The target was the Fur family transcriptional regulator from Galactobacillus timonensis.

Target sequence: RTMKSSKYKQQILHYFEEAKDQRFSASRIYQQMQNDQININLVTVYRNLEKLCEENALIKTMDITGEEALYQYARKDHACMNHIHLYCRRCGRIIHLSDSEMQDLSSFLIKTHGFHLECAHSMLVGLCETCAKEEGEIK

Starting antibody Fv, numbered sequentially along each chain: VH: DVQLQESGPGLVKPSQSLSLTCTVTGYPISDEDNENWIRQFPGNKLEWMGYIGYDGKTYYNPSLKSRISITRDTSKNQFFLQLNSVTTEDTATYYCAIEIRTDDYWGQGTLVTVSA VL: DIVLTQSPTIMSVSPGEKVTLTCSASSSDDFAEMYWYQQKPGSSPKVWIYSDSNLASGVPARFSGSGSGTSYSLTISSMEAEDAASYFCLQELNNIRTFGGGTKLELK

A model of the two together, with the target as the first chain:
Amino acid sequence: RTMKSSKYKQQILHYFEEAKDQRFSASRIYQQMQNDQININLVTVYRNLEKLCEENALIKTMDITGEEALYQYARKDHACMNHIHLYCRRCGRIIHLSDSEMQDLSSFLIKTHGFHLECAHSMLVGLCETCAKEEGEIK
Amino acid sequence: DVQLQESGPGLVKPSQSLSLTCTVTGYPISDEDNENWIRQFPGNKLEWMGYIGYDGKTYYNPSLKSRISITRDTSKNQFFLQLNSVTTEDTATYYCAIEIRTDDYWGQGTLVTVSA
Amino acid sequence: DIVLTQSPTIMSVSPGEKVTLTCSASSSDDFAEMYWYQQKPGSSPKVWIYSDSNLASGVPARFSGSGSGTSYSLTISSMEAEDAASYFCLQELNNIRTFGGGTKLELK
Repeated sequence: RTMKSSKYKQQILHYFEEAKDQRFSASRIYQQMQNDQININLVTVYRNLEKLCEENALIKTMDITGEEALYQYARKDHACMNHIHLYCRRCGRIIHLSDSEMQDLSSFLIKTHGFHLECAHSMLVGLCETCAKEEGEIK
Repeated sequence: DVQLQESGPGLVKPSQSLSLTCTVTGYPISDEDNENWIRQFPGNKLEWMGYIGYDGKTYYNPSLKSRISITRDTSKNQFFLQLNSVTTEDTATYYCAIEIRTDDYWGQGTLVTVSA
Repeated sequence: DIVLTQSPTIMSVSPGEKVTLTCSASSSDDFAEMYWYQQKPGSSPKVWIYSDSNLASGVPARFSGSGSGTSYSLTISSMEAEDAASYFCLQELNNIRTFGGGTKLELK
């Protein structure tokens, strides 16, 4: 069976393809679909998001409070599945570490603290360079 | 945990209105959910009668046309079914159900008999 | 109006056998989504498969859903006693939901 069985699923995936670096809640996707005059109910949005995660087209994470599920595009040409993500708390940008950066970070933590990162359960929260300049944290 | 209970009269006369209440515990209704009424006829056929979404929009089975109304009262954590101009063909077990994200929760069902 | 046809009305299957339940819709639409509900005697229905092929929470991995257009199926790779139940397909289109007539799956 092709991945094109439902136009809802295809349209939802399209929103993520256009914003691969961002995370969206189900309610944000619902709002976008209403703005595009696609009359879908929120439960159906949730069900389609979960289907896209099952198909490995999206990745599901939790917000920093652990209270809300957030979804983002699963980038196939980046090794993000076993990589920690950097999340900007101000603009919502997700920054992906390269393989070498991730290896260096993991090795440092193992060497200095004996600590084994579990990337699928980990995210670092901070400010991207642009947002840090805007808040006066750096020049 | 989420629990639903149907209540209302079990016997209704033809041409009158059927009114049912669903009382929900363990989840605040209209918080990212759909509140539904479903009935099951003798012979086990199911009919999805309609639902009200968290945004307040209602959607009804066309076979019920303008006979059906679904409403809610979030302060009591209840939602309601009204079916007007009933006939003996409306005799069924009526279920309320709530859909939360990808899960569903159903009441036990209440038999409503339409008989003179 | 959409009609969903499930045949046969009753199907008897031996333990360990593969089961395929079918559902045929009278028309198709790119926005239509198919669901399956399981109902055991004396209990209310419960969503079993949503969005054509996704298993609901707690549904065993031996279940799968497939299909497109007007032809859909629910498959059990190896029948178990606990799978004996009535199964209903449902189509959601433009927020309107229509049930099929159901198939009662019995253990032989």

All structures and outcomes here were computed rather than measured, with each effect judged by comparing scores for predicted interfaces.

## Mutant 1: VL 52

Changing D to E at position 52 of VL, in CDR-L2, left predicted binding about unchanged. The aspartate had only grazed target S5 and K51, whereas the longer glutamate formed a salt bridge with K51. Such charge pairs can be worth little because both partners must shed water. The starting design remained the reference.

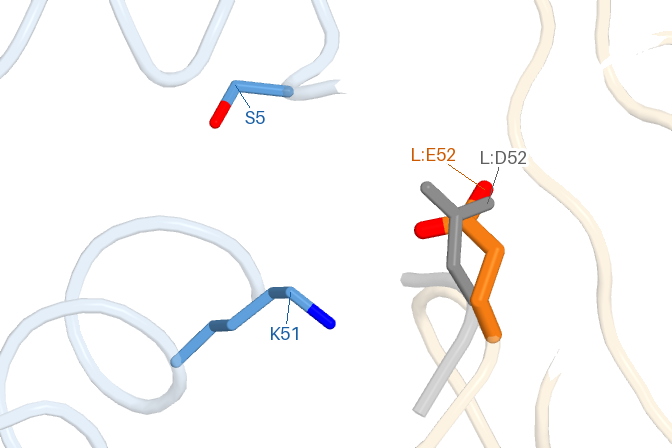
VL D to E at position 52 near target S5 and K51, with the old side chain gray, the new one orange and target residues blue. Here and below, any dashes link polar atoms that lie close in one sampled model; the discussion ignores those that don't recur across predictions.

## Mutant 2: VL 35

The mutation Y to D at position 35 of VL, in CDR-L1, ranked far lower and was dropped. The tyrosine had rested against target R47, and without it the model could not place the antibody reliably. Although aspartate complements arginine in charge, it probably could not replace the reach and broad surface of the ring.

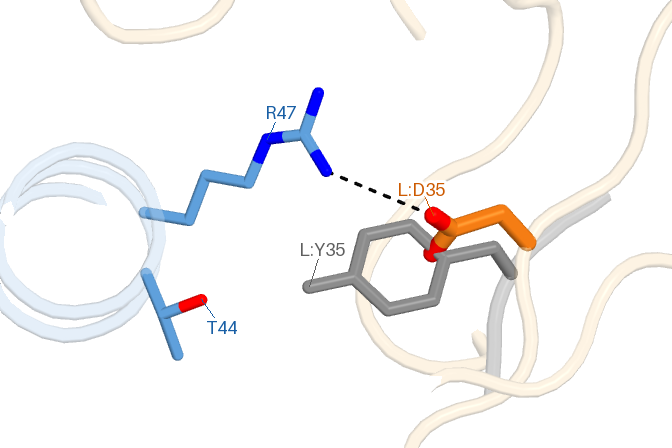
VL Y to D at position 35, with target T44 and R47.

## Mutant 3: VL 33

With E to S at position 33 of VL, also in CDR-L1, predicted binding was reduced. The glutamate had lain against target S6 and hydrogen-bonded to both S6 and N48. Serine was plausibly too short to span these partners, though the mutant's pose was too uncertain to confirm this. E33 stayed.

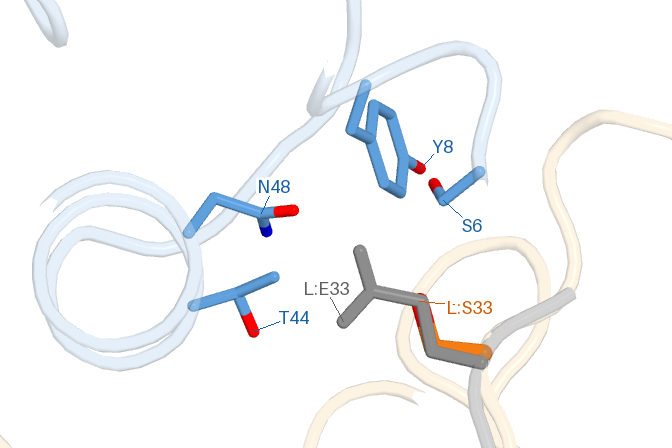
VL E to S at position 33, with target S6, Y8, T44 and N48.

## Mutant 4: VH 34 and 57, VL 92

This mutant combined N to Y at position 34 and K to S at position 57 of VH with E to H at position 92 of VL. It was far inferior by the score and was discarded. In the reference, VH N34 (CDR-H1) touched target V43 and hydrogen-bonded to N41, VH K57 (CDR-H2) bonded to target Q34, and VL E92 (CDR-L3) to target N41 and T44. Crowding around N41 was a possible cause, but no dependable pose emerged and no single mutation could be blamed.

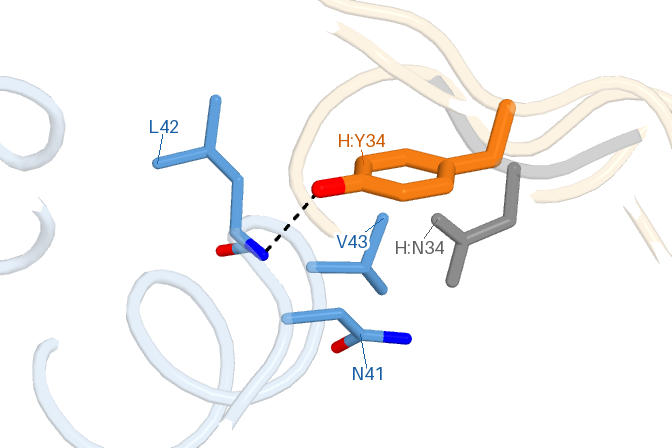
VH N to Y at position 34, with target N41, L42 and V43.

## Mutant 5: VL 52

Replacing D with S at position 52 of VL made no clear difference to the ranking. The faint contact with target S5 and K51 disappeared, while VL E33 gained contact with target T44. With aspartate, glutamate and serine performing alike, this position seemed to contribute little. The reference did not change.

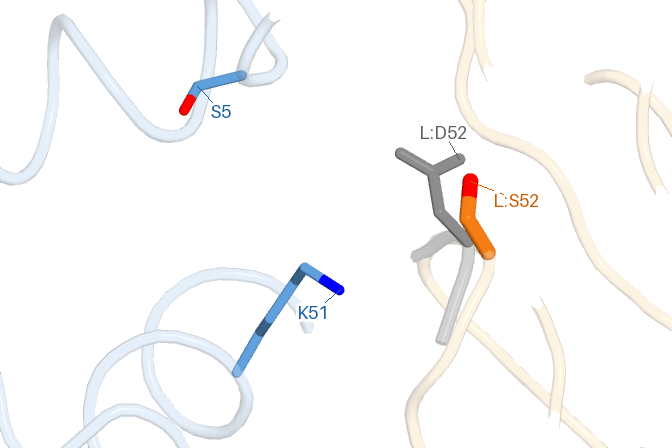
VL D to S at position 52, with target S5 and K51.

## Mutant 6: VL 31

The mutation F to W at position 31 of VL, in CDR-L1, came out ahead in the prediction. Phenylalanine had nestled against target K7 and Y8; tryptophan kept both and also reached I38. Its larger ring system probably buried more of the nonpolar surface offered by the lysine stem, tyrosine and isoleucine. This mutant became the reference.

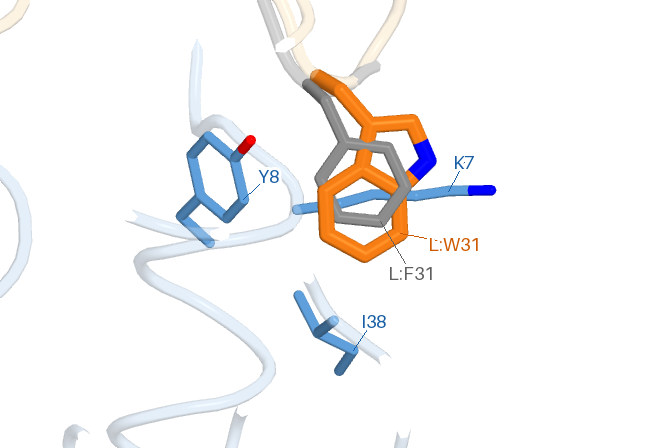
VL F to W at position 31, with target K7, Y8 and I38.

## Mutant 7: VH 102

Changing T to V at position 102 of VH, in CDR-H3, gave a similar score. Both of these similarly shaped residues sat against target Y46, R47 and E50, suggesting that the threonine hydroxyl was dispensable. The mutant added a backbone hydrogen bond to R47, while VL S68 lost contact with target K4. It was not adopted.

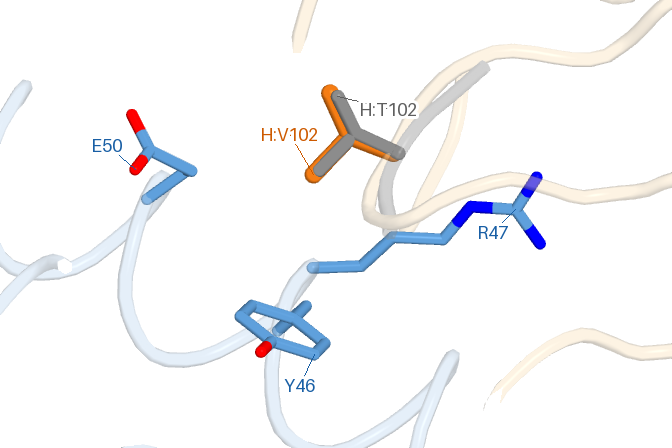
VH T to V at position 102, with target Y46, R47 and E50.

## Mutant 8: VL 53

Predicted binding was essentially unchanged by S to T at position 53 of VL, in CDR-L2. Serine had hydrogen-bonded to target K51, whereas threonine, with its extra methyl group, leaned on target M3. VL S68 again parted from target K4. The gains and losses may have balanced, and serine was retained.

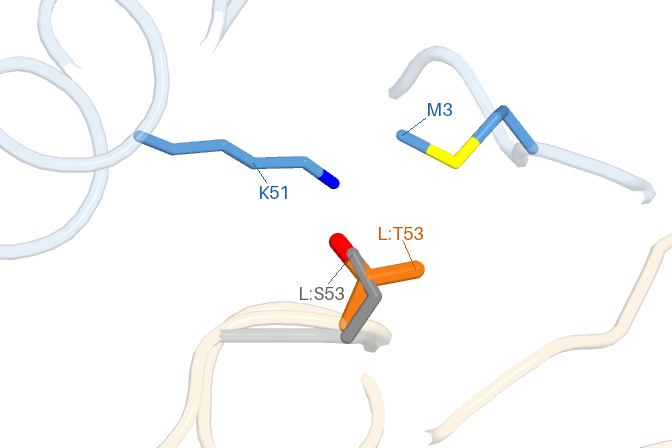
VL S to T at position 53, with target M3 and K51.

## Mutant 9: VH 33 and 99, VL 51

Together, D to T at position 33 and E to F at position 99 of VH, plus S to M at position 51 of VL, came out far behind and were rejected. VH D33 (CDR-H1) had only brushed target V43. VH E99 (CDR-H3) had contacted V43 and formed a salt bridge with target R47, while VL S51 (CDR-L2) made a backbone hydrogen bond to target K51. Losing the charge pair or adding bulk could have hurt, but the mutations were not separated and the pose was unreliable.

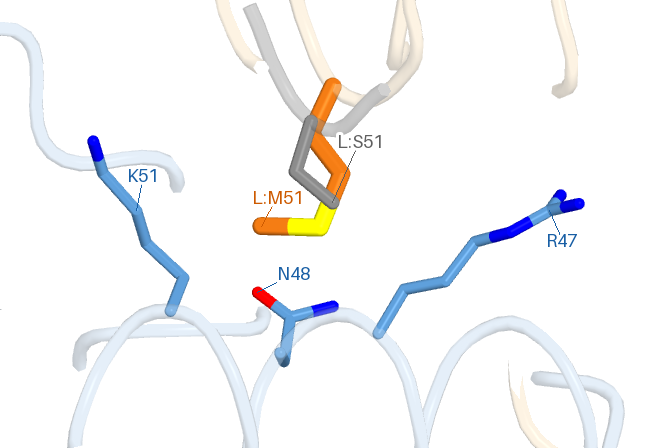
VL S to M at position 51, with target R47, N48 and K51.

## Mutant 10: VL 51

The mutation S to G at position 51 of VL ranked level with the reference and was not kept. The backbone hydrogen bond to target K51 faded to a marginal contact. Neighbors may have compensated: VL E33 gained a salt bridge with K51 and traded its packing against target S6 for T44, and VL Y50 met target E50, although VL S68 lost target K4.

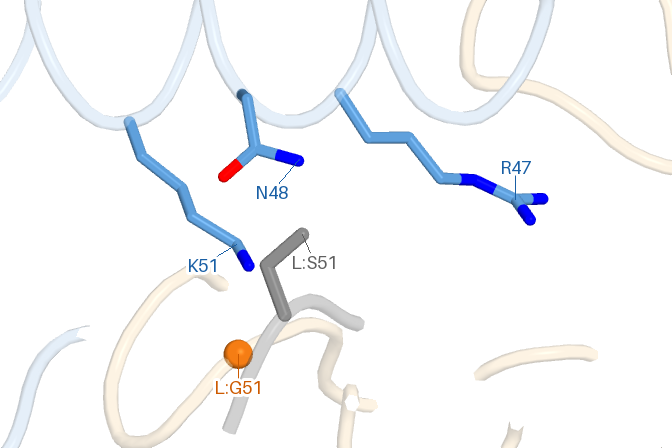
VL S to G at position 51, with target R47, N48 and K51.

## Mutant 11: VH 54

With Y to Q at position 54 of VH, in CDR-H2, predicted binding was improved, giving a new reference. Glutamine lay against target Y30 and L42, just as tyrosine had, so a ring was apparently unnecessary. VH T102 gained a backbone hydrogen bond to target R47, but VH E32 lost its hold on target Y46 and VH D55 its bond to Y30. These contacts did not readily explain the gain.

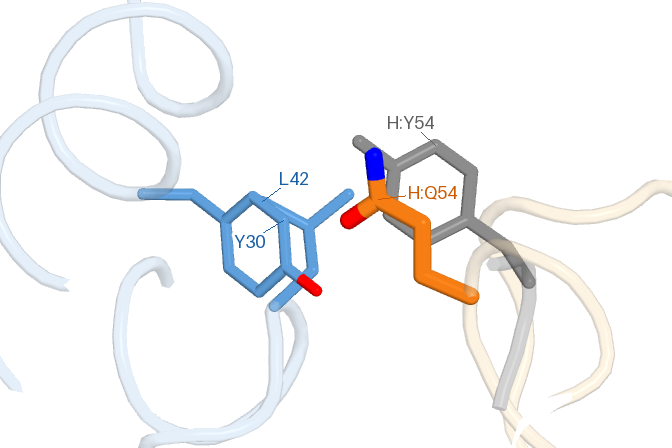
VH Y to Q at position 54, with target Y30 and L42.

## Mutant 12: VH 102, VL 53 and 92

The combination of T to V at position 102 of VH with S to T at position 53 and E to N at position 92 of VL ranked lower and was set aside. VH V102 preserved the threonine's contacts, and VL 53 was marginal before and after. VL N92 gave up the glutamate's hydrogen bonds to target N41 and T44, only skimming T44. VL E33 and Y72 also lost bonds to target S6 and K4, respectively. The first two mutations had been neutral on an earlier reference, which cast suspicion on N92 without isolating it.

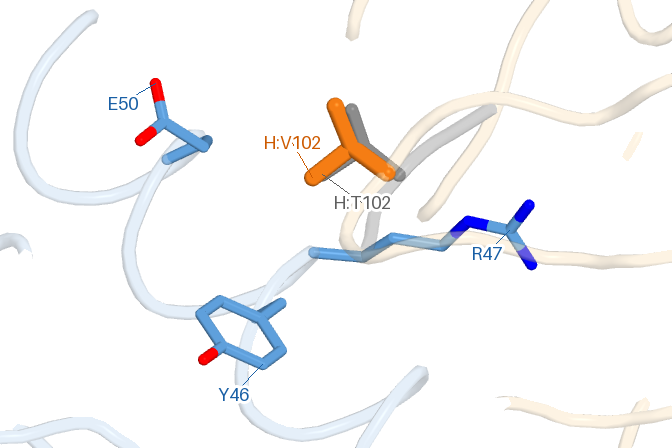
VH T to V at position 102, with target Y46, R47 and E50.

## Mutant 13: VH 102, VL 52 and 54

Here T to V at position 102 of VH accompanied D to E at position 52 and N to T at position 54 of VL. The mutant was superior by the score, and all three mutations entered the reference. VH V102 kept its contacts with target Y46 and R47 but lost E50. VL D52 had by now paired with target K4, and glutamate moved that salt bridge to K51. In CDR-L2, VL N54 had rested on target K51, whereas threonine hydrogen-bonded to target E54. That bond may have helped, since the other mutations had earlier been neutral alone, but the credit belonged to the set.

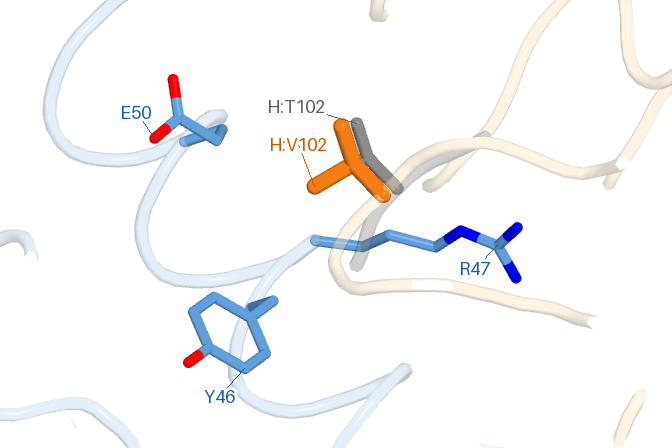
VH T to V at position 102, with target Y46, R47 and E50.

## Mutant 14: VH 32 and 57, VL 53

Combining E to M at position 32 and K to T at position 57 of VH with S to V at position 53 of VL reduced predicted binding. VH M32, in CDR-H1, touched target L42 as glutamate had, but the short VH T57 lost the hydrogen bond to target Q34. VL V53 exchanged a hydrogen bond to target K51 for packing against M3 and K51, and VL S66 also met M3. The added packing may not have repaid the lost polar contacts. None of the mutations was kept.

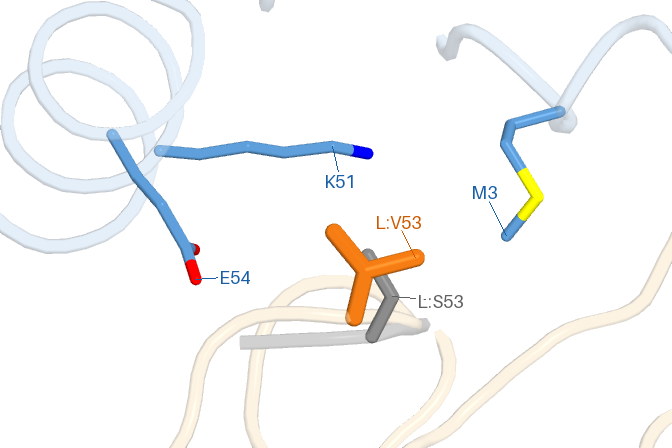
VL S to V at position 53, with target M3, K51 and E54.

## Mutant 15: VH 32

The mutation E to S at position 32 of VH fell far behind in the prediction, so glutamate stayed. Serine made no lasting contact where glutamate had touched target L42. Although VH D33 gained target V43, VH Q54, K57 and Y59 lost their respective contacts with target Y30, Q34 and N39. A long side chain here may have helped seat this side of VH.

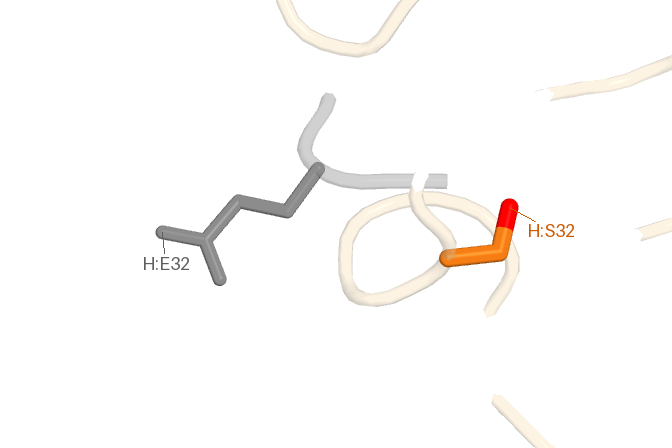
VH E to S at position 32, with the old binder laid onto the new pose and no target residue close enough to draw.

## Mutant 16: VL 92

Shortening E to D at position 92 of VL left the ranking about the same, and the reference stood. Aspartate lost the hydrogen bonds to target N41 and T44 and hardly reached T44, while VL E33 shifted its packing from T44 to target S6. Those bonds therefore seemed dispensable. Negative charge may have mattered more, although histidine and asparagine had been tried only in combinations.

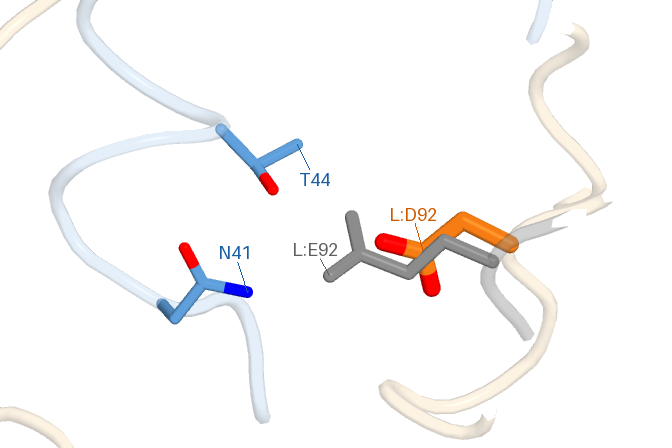
VL E to D at position 92, with target N41 and T44.

## Mutant 17: VL 30

Lengthening D to E at position 30 of VL, in CDR-L1, had no clear effect on predicted binding. Both residues lay against target K7 and shared a backbone-to-backbone hydrogen bond with it. Glutamate added a salt bridge to K7, again without evident benefit, and was not carried forward.

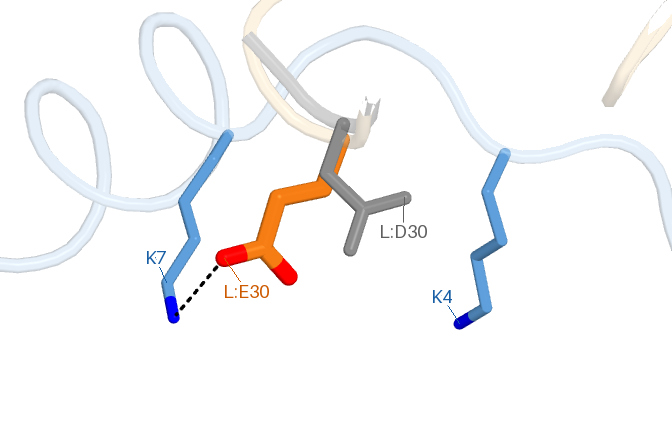
VL D to E at position 30, with target K4 and K7.

## The resulting design

The best design was mutant 13, carrying Q54 and V102 in VH and W31, E52 and T54 in VL. It ranked far higher than the start, and its predicted interface was moderately confident.

Final sequence: VH: DVQLQESGPGLVKPSQSLSLTCTVTGYPISDEDNENWIRQFPGNKLEWMGYIGQDGKTYYNPSLKSRISITRDTSKNQFFLQLNSVTTEDTATYYCAIEIRVDDYWGQGTLVTVSA VL: DIVLTQSPTIMSVSPGEKVTLTCSASSSDDWAEMYWYQQKPGSSPKVWIYSESTLASGVPARFSGSGSGTSYSLTISSMEAEDAASYFCLQELNNIRTFGGGTKLELK

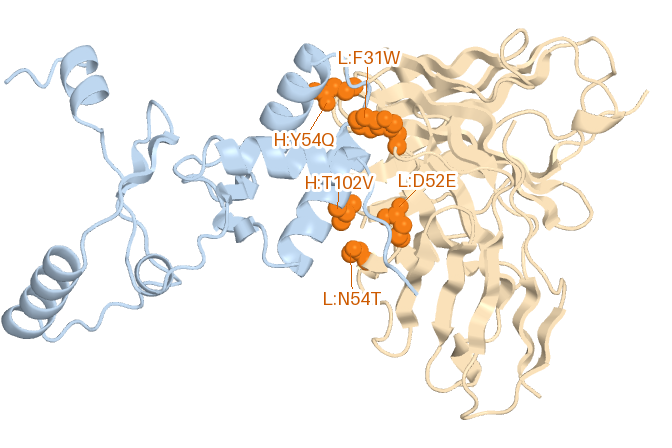
The whole final complex, with the target pale blue, the binder pale orange and side chains that differ from the start as orange spheres.

## What the target wanted

The predictions favored a large aromatic at VL 31 against target K7, Y8 and I38, tyrosine at VL 35 against target R47, and glutamate at VL 33 reaching target S6 and N48. In VH, they favored glutamate over serine at 32 and glutamine over tyrosine at 54, both beside target L42. Either threonine or valine suited VH 102 against target Y46 and R47.

Support was less direct for VH N34 at target N41, VH K57 at target Q34, VH E99 at target R47 and VL T54 at target E54, because these positions changed only in combinations. VL 92 accepted either acidic residue, and VL 51 to 53 tolerated the small or conservative single changes tried.

The predictions argued against shortening VH E32, VL E33 or VL Y35, and against replacing several polar contacts at once. An added salt bridge to a target lysine was not, by itself, enough to improve predicted binding.